# Binding a strand edge on a SnoaL-like protein

An exposed β-strand edge poses a particular chemical problem. Its backbone amides and carbonyls already hydrogen-bond with water, so a binder must offer them well-aligned partners while accommodating the neighbouring side chains, both greasy and charged. Here the edge belongs to a SnoaL-like domain-containing protein from Sphaerobacter, and the partner is an 82-residue minibinder.

Target sequence: MAAIDLAREYISRVNGRDGSGAAALFAQDGEIIAPVGRVYRGWDAIAAFIEAAPPATTAQIAERTMGTHRVVLHGVVQTPRFAPAQIEWIFDVDGDRIRRLTINHLRD

Starting binder: SREAMEKIAKKIVDFAKKNGAEVSVSDDGDKITVIIRYKEPDEDGKDIPVELIILIDPNTVDVILDLLGHVLSQKDIDVDLN

Modelled complex:
Amino acid sequence: MAAIDLAREYISRVNGRDGSGAAALFAQDGEIIAPVGRVYRGWDAIAAFIEAAPPATTAQIAERTMGTHRVVLHGVVQTPRFAPAQIEWIFDVDGDRIRRLTINHLRD
Amino acid sequence: SREAMEKIAKKIVDFAKKNGAEVSVSDDGDKITVIIRYKEPDEDGKDIPVELIILIDPNTVDVILDLLGHVLSQKDIDVDLN
């Protein structure tokens, strides 16, 4: 499975509110680095992070594949209570698994 | 608007070609997809292939230019708009 396919599948499973399924895309000791630097390591913590997030819709604007090991997505996330947020997802991939996902807010 | 989408797509294509990237465009009547292929140095200075796919639709056209600075890893995107 190519790195871009893992990134797209992550977004799809999160949009479908499948926190356990999204976490399964990660290596066992994989991690999410959330905005402001909080780290969620391992499948259970990652699933909990995803399931705790408010429902949102995501419009992807750009997908950048950098070699075989890194994918960067850019998009706009809309939640019911907040202004749309421009988000960057940085996927570092090892084999068929996500090693690290960094999520940044891009303020404008 | 459809005209704004086409104008932005053309500016992206022109910018990418000016910088030596390989560019292709797909238009299905609803969305314009621009695919840009180029190389960037990694942390060790080694060139790696990059494929950038930009999705232009009525919902995103107004914000694309703001995001392109981050997407293209450029310090400053000064887009010539009329």

All structures and binding changes described here are computational predictions rather than experimental observations.

Strand 3 of the starting binder pairs with the target's backbone at Ile61, Glu63, Thr65 and Gly67. Binder helix 2 lies alongside, reaching target His74, Gln86, Leu106 and Asp108. Each design is made from, and compared with, the reference: the best binder so far. Residues belong to the binder unless marked as the target's.

## The paired strand and its neighbours

What follows from changing leucine 55 to asparagine in strand 3 and histidine 70 to phenylalanine in helix 2?

Prediction: Affinity decreases. Asn55 keeps the backbone hydrogen bond to target Ile61, and Phe70 still rests against target Leu106. Leu67 gains contact with target His74, but Lys75 approaches target Arg64, a potentially repulsive pairing. The two replacements cannot be judged separately.

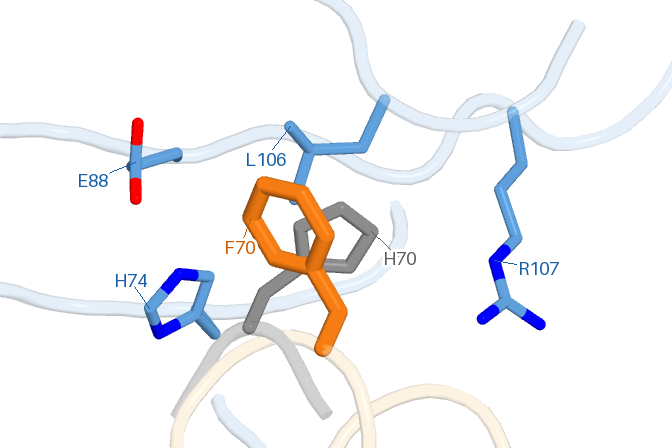
Histidine 70 to phenylalanine near target His74, Glu88, Leu106 and Arg107, with the old side chain gray, the new one orange and target residues blue. Throughout, dashed lines are the polar contacts of just the one model drawn; only those that persist from model to model count as bonds in the text.

How does tyrosine 38 to tryptophan, in strand 2, affect binding?

Prediction: The replacement weakens binding. Tyrosine only grazes target Arg64, whereas tryptophan lies against it and Glu40 forms a salt bridge to it. However, Ile48 loses target Met66. The larger ring may gain its contact at the expense of nearby hydrophobic packing.

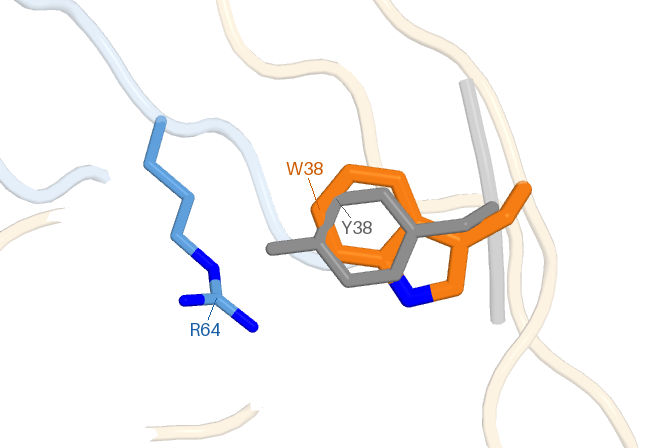
Tyrosine 38 to tryptophan beside target Arg64.

What if tyrosine 38 to arginine is combined with leucine 52 to glycine in strand 3?

Prediction: Affinity decreases sharply, and the binder cannot be placed reliably. Both original residues adjoin target Arg64. Arginine could repel it, while glycine removes the leucine's packing surface and makes the strand more flexible.

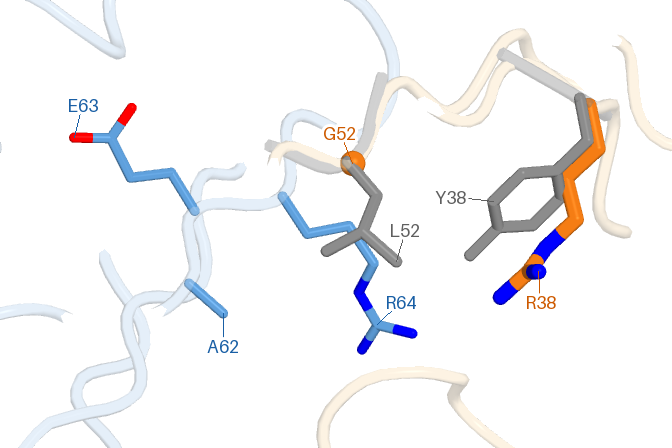
Leucine 52 to glycine and tyrosine 38 to arginine, with target Ala62, Glu63 and Arg64.

What is the effect of isoleucine 54 to leucine in strand 3, together with aspartate 66 to isoleucine in helix 2?

Prediction: The pair weakens binding and leaves the docking uncertain. In the reference, Ile54 brushes target Ile61 and Ala62, and Asp66 touches target Asp108. Losing a strand-favoring β-branched residue could matter, as could putting a hydrocarbon in polar surroundings.

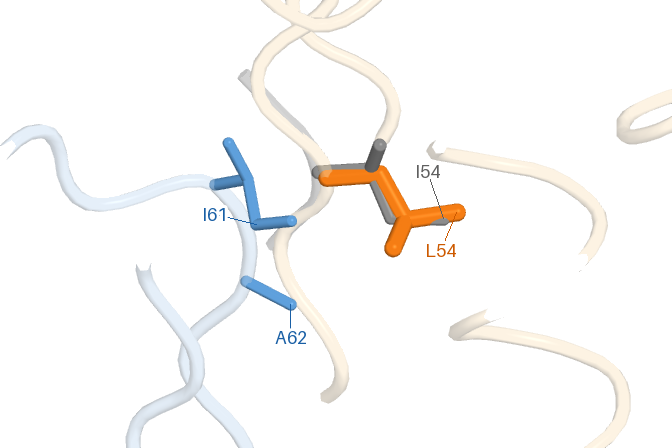
Isoleucine 54 to leucine near target Ile61 and Ala62.

How does a design fare with leucine 55 to proline and, in helix 2, aspartate 62 to serine?

Prediction: Its affinity decreases. Proline lacks an amide hydrogen, and position 55 loses its backbone bond to target Ile61. Pro49 also loses its bond to target Gly67, and Leu67 leaves target Ile61 and Gln86. New contacts from Glu40 and Val63 apparently do not compensate. Position 62 has no lasting target contact in either form, so disrupted pairing is the likelier cause.

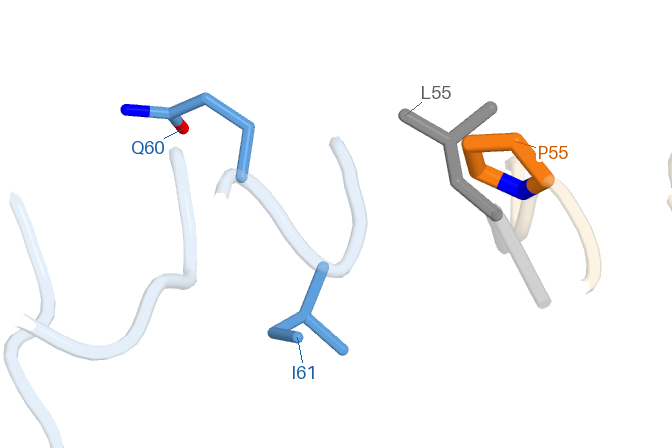
Leucine 55 to proline beside target Gln60 and Ile61.

## The start of strand 3 and the face of helix 2

What happens with proline 49 to valine and valine 50 to proline, both in strand 3?

Prediction: Binding weakens greatly, and no trustworthy arrangement emerges. Originally, Pro49 hydrogen-bonds to target Gly67 and Val50 nestles against target Arg64 and Met66. Moving the proline along by one residue may distort the backbone needed for both interactions.

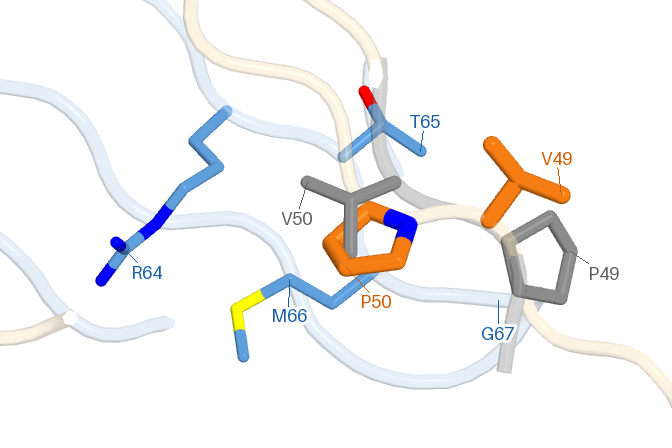
Proline 49 to valine and valine 50 to proline, overlaid on the earlier pose beside target Arg64, Thr65, Met66 and Gly67.

What comes of valine 50 to serine with aspartate 66 to glutamate?

Prediction: Affinity decreases. Serine only skims target Thr65 and Met66, giving up valine's packing, and Val71 loses its backbone hydrogen bond to target Arg64. The longer Glu66 hydrogen-bonds to target Gln86 but brings its negative charge close to target Asp108. These costs seem to outweigh the gains, which include a Glu40 salt bridge to target Arg64.

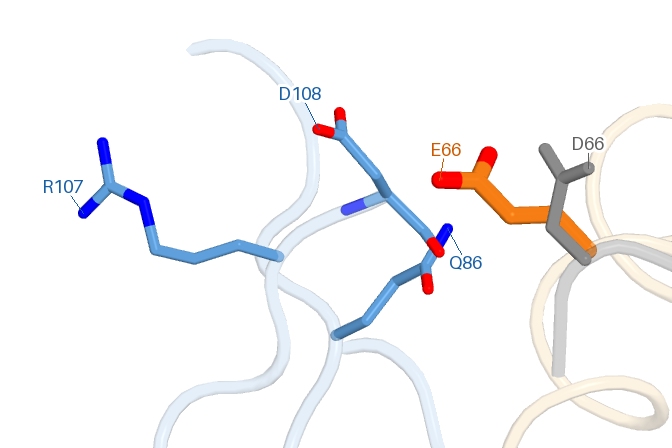
Aspartate 66 to glutamate with target Gln86, Arg107 and Asp108.

What does proline 49 to valine do alone?

Prediction: It weakens binding. Both the packing and the backbone bond at target Gly67 disappear, leaving a faint contact with target Thr65, although Leu67 gains target His74. Proline's ring probably holds its carbonyl in position to accept that bond.

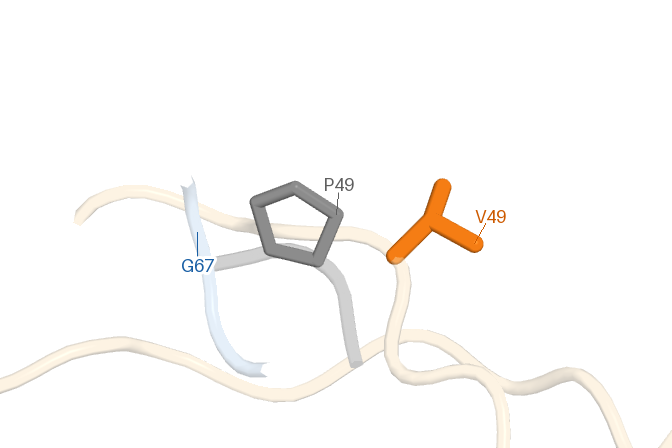
Proline 49 to valine near target Gly67.

How does the interface respond to histidine 70 to tyrosine?

Prediction: Affinity decreases. Tyrosine retains contact with target Leu106, and Leu55 gains target Gln60. But Val71 loses its bond to target Arg64, and Lys75 moves near that arginine, as it does in the design containing Phe70. Replacing histidine may shift the end of the helix.

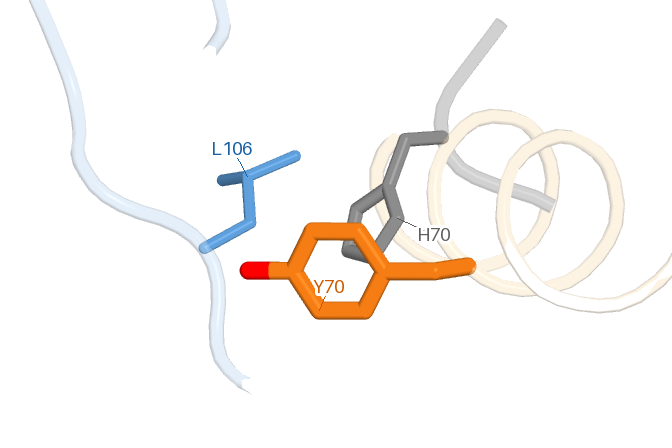
Histidine 70 to tyrosine beside target Leu106, with the old binder overlaid on the new pose.

What results from valine 50 to phenylalanine plus valine 63 to asparagine in helix 2?

Prediction: Binding weakens markedly, with the binder's position unresolved. Phenylalanine may crowd the space that valine fills beside target Arg64 and Met66. Asparagine adds a polar group where Val63 lightly touches target Ile61, Val76 and Gln86. Either could be responsible.

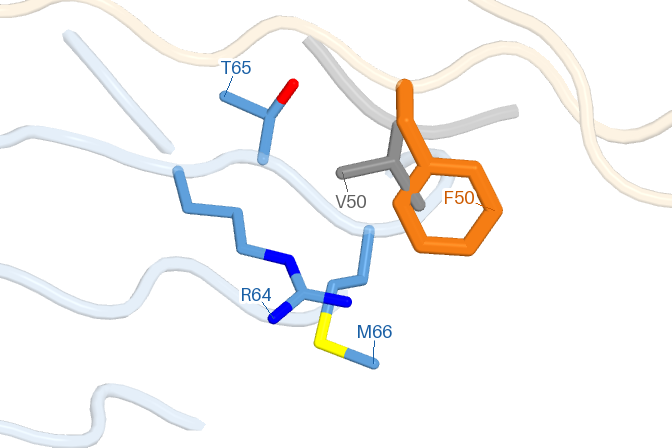
Valine 50 to phenylalanine with target Arg64, Thr65 and Met66.

## The connecting loop, helix and sheet

What is the effect of asparagine 59 to aspartate, in the loop before helix 2?

Prediction: The replacement strengthens binding, and this design becomes the reference. Neither residue keeps a persistent contact with the target. Elsewhere, Tyr38 now hydrogen-bonds to target Arg64, and Val63 settles against target Ile61 and Val76. Aspartate may stabilize the start of the helix, but the contacts do not reveal a mechanism.

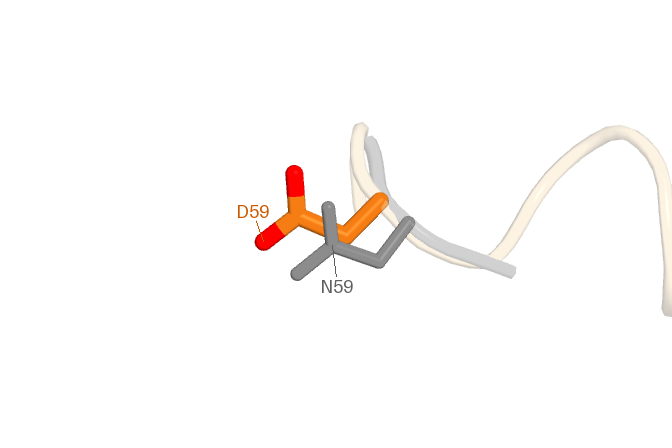
Asparagine 59 to aspartate, with no target residue near enough to draw.

With Asp59 in place, what does histidine 70 to leucine do?

Prediction: Affinity decreases steeply. In this reference, histidine touches target His74 and Leu106; leucine meets target Arg107 instead. Tyr38 and Leu52 both lose target Arg64, Lys75 approaches it, and Val63 loses target Ile61, though Leu67 gains target His74. Histidine's compact, polar ring appears to seat the helix better than any substitute tried.

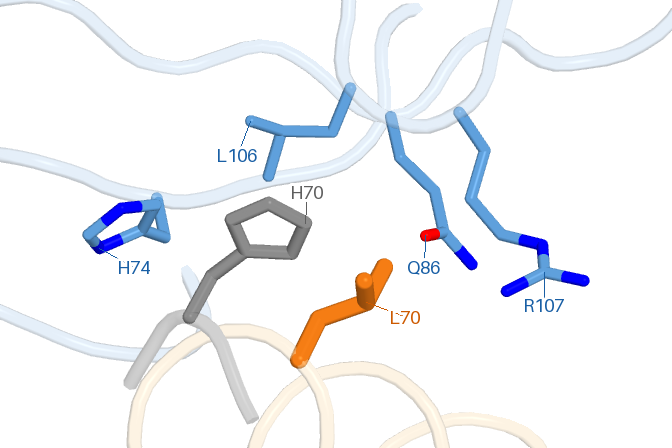
Histidine 70 to leucine among target His74, Gln86, Leu106 and Arg107.

What follows from valine 50 to threonine with leucine 67 to methionine in helix 2?

Prediction: Affinity increases, and both replacements enter the reference. Threonine preserves valine's branched shape and its contact with target Arg64, though not with target Met66. Flexible methionine keeps target Ile61 and Gln86 and also reaches target His74, while Val63 loses target Ile61. Methionine may fit this uneven surface better, but its contribution is not isolated.

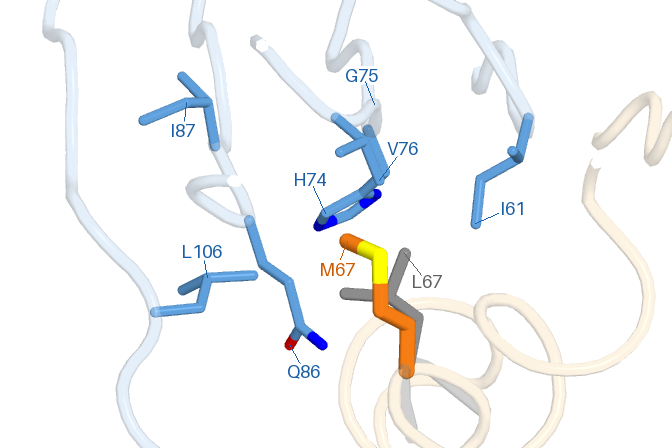
Leucine 67 to methionine among target Ile61, His74, Val76 and Gln86.

How does a design fare with glutamate 40 to proline in strand 2, threonine 50 to serine and leucine 52 to asparagine?

Prediction: Binding weakens severely, and no dependable pose is found. Thr50 and Leu52 lie against target Arg64 in the reference, with Glu40 at the fringe of target Arg64 and Met66. The replacements remove nonpolar surface and a complementary charge, and proline may also disturb strand 2.

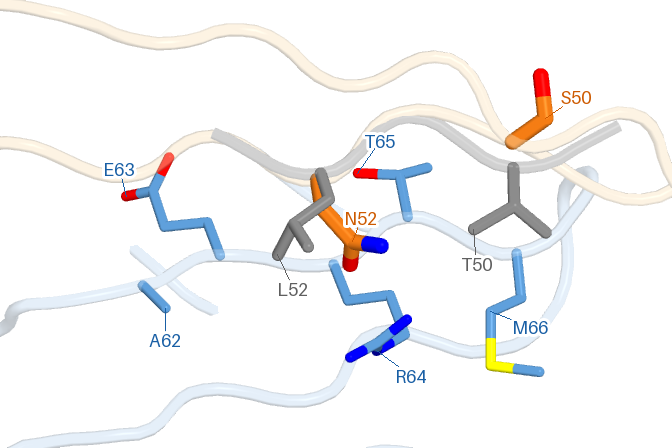
Leucine 52 to asparagine and threonine 50 to serine, superimposed on the earlier pose along target Ala62 to Met66.

## Along strand 3 and into the loops

What happens with isoleucine 48 to valine at the start of strand 3, leucine 55 to phenylalanine, and proline 58 to serine in the following loop?

Prediction: Together they strengthen binding and form the new reference. Val48 retains target Met66 and adds target Gly67. Phe55 keeps the backbone bond to target Ile61 while laying its ring against target Glu63. Position 58 makes no regular contact before or after. Added packing at both ends of the strand plausibly explains the shared gain.

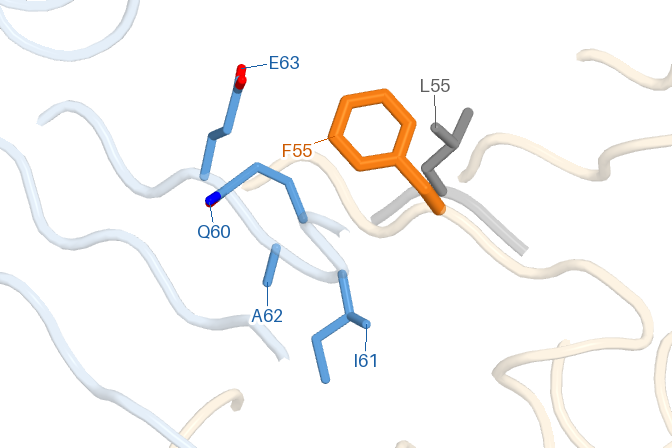
Leucine 55 to phenylalanine beside target Gln60, Ile61, Ala62 and Glu63.

What comes of phenylalanine 55 to tyrosine with valine 71 to tryptophan in helix 2?

Prediction: Affinity decreases. Tyr55 keeps its predecessor's contacts, adding packing against target Ile61 and a hydrogen bond to target Glu63. Trp71, however, leans on target Arg64, abandoning valine's backbone bond to it and its fit against target Ala62 and His74. Tyr38 also loses its hydrogen bond, and Met67 trades target Gln86 for target Ala62. Tryptophan's bulk is the likelier problem, though neither replacement is tested alone.

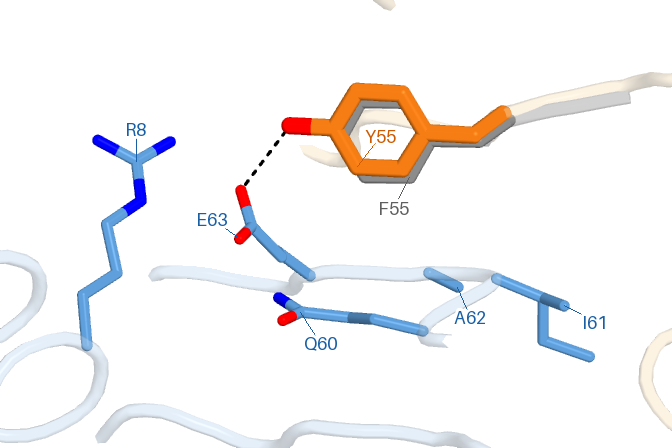
Phenylalanine 55 to tyrosine with target Arg8, Ile61 and Glu63.

What is the effect of two loop replacements, glycine 20 to lysine and threonine 60 to glutamine?

Prediction: Affinity increases, so both join the reference. Position 20 remains without a stable target contact, and position 60 exchanges packing on target Ile61 for a light touch on target Ala59. Val63 loses target Val76, but Thr50 gains target Met66, Asp66 hydrogen-bonds to target Gln86, and Ser73 makes a backbone hydrogen bond to target Arg64. The benefit may therefore come from an indirect adjustment of the binder.

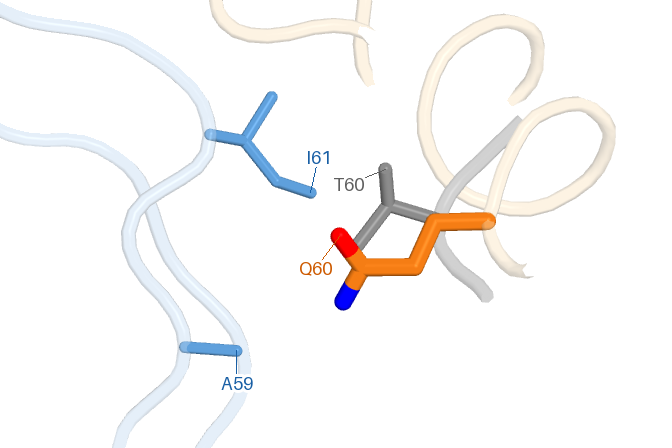
Threonine 60 to glutamine near target Ala59 and Ile61.

What results from leucine 52 to proline with isoleucine 54 to glutamine?

Prediction: The pair weakens binding substantially, leaving no credible docked structure. Leu52 ordinarily rests on target Arg64, and Ile54 lies at the edge of target Ile61 and Ala62. Proline may kink the middle of the paired strand, while glutamine removes hydrophobic support.

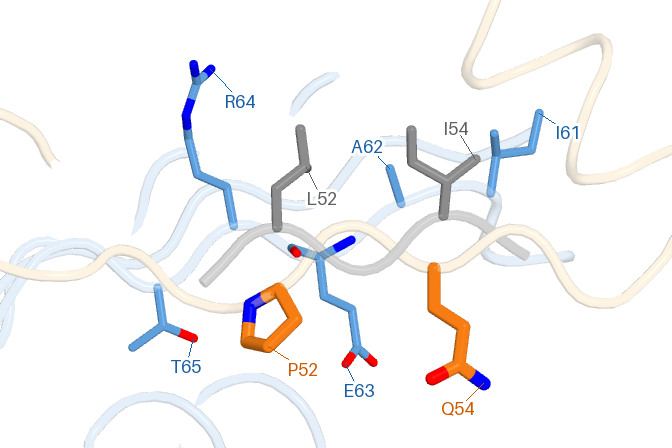
Leucine 52 to proline and isoleucine 54 to glutamine, laid onto the earlier pose along target Ile61 to Thr65.

## What this target wants from a binder

The best design carries Lys20, Val48, Thr50, Phe55, Ser58, Asp59, Gln60 and Met67. Its interface is modelled with confidence, and its predicted affinity is much higher than the starting binder's.

Final binder: SREAMEKIAKKIVDFAKKNKAEVSVSDDGDKITVIIRYKEPDEDGKDVPTELIIFIDSDQVDVILDMLGHVLSQKDIDVDLN

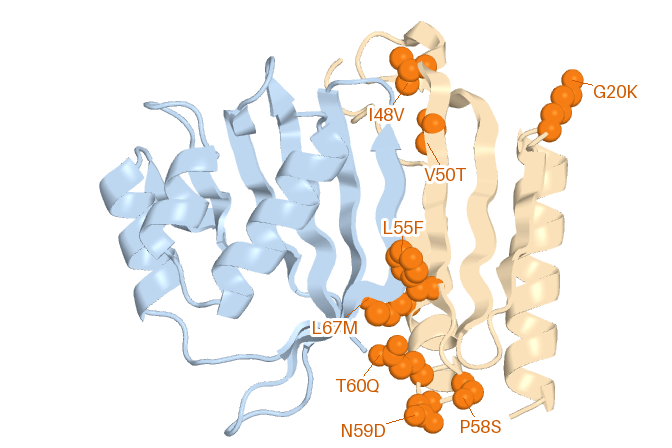
The final complex, with the target pale blue, the binder pale orange and side chains that differ from the start shown as orange spheres.

The predictions favor an intact strand, with Pro49, Glu51, Ile53 and Phe55 bonding through the backbone to target Gly67, Thr65, Glu63 and Ile61, respectively. Proline suits position 49, but designs with it at 50, 52 or 55 fare worse. The preferred side chains are compact and branched at 48 and 50, beside target Met66, and hydrophobic at 52 and 55.

Target Arg64 is a focal point, receiving packing from Thr50 and Leu52, hydrogen bonds from Tyr38 and the backbones of Val71 and Ser73, and a salt bridge from Glu40. Designs that bring positive charge or tryptophan near it, or remove the surrounding packing, are predicted to bind more weakly.

On helix 2, the predictions favor Ile64 against target Ile61, a short polar Asp66 by target Gln86, flexible Met67 near target His74, histidine at 70 against target Leu106, and a small hydrophobic residue at 71. Loop positions deserve attention too, since Asp59 improves predicted binding without a steady contact of its own. Preferences drawn from combined replacements remain tentative.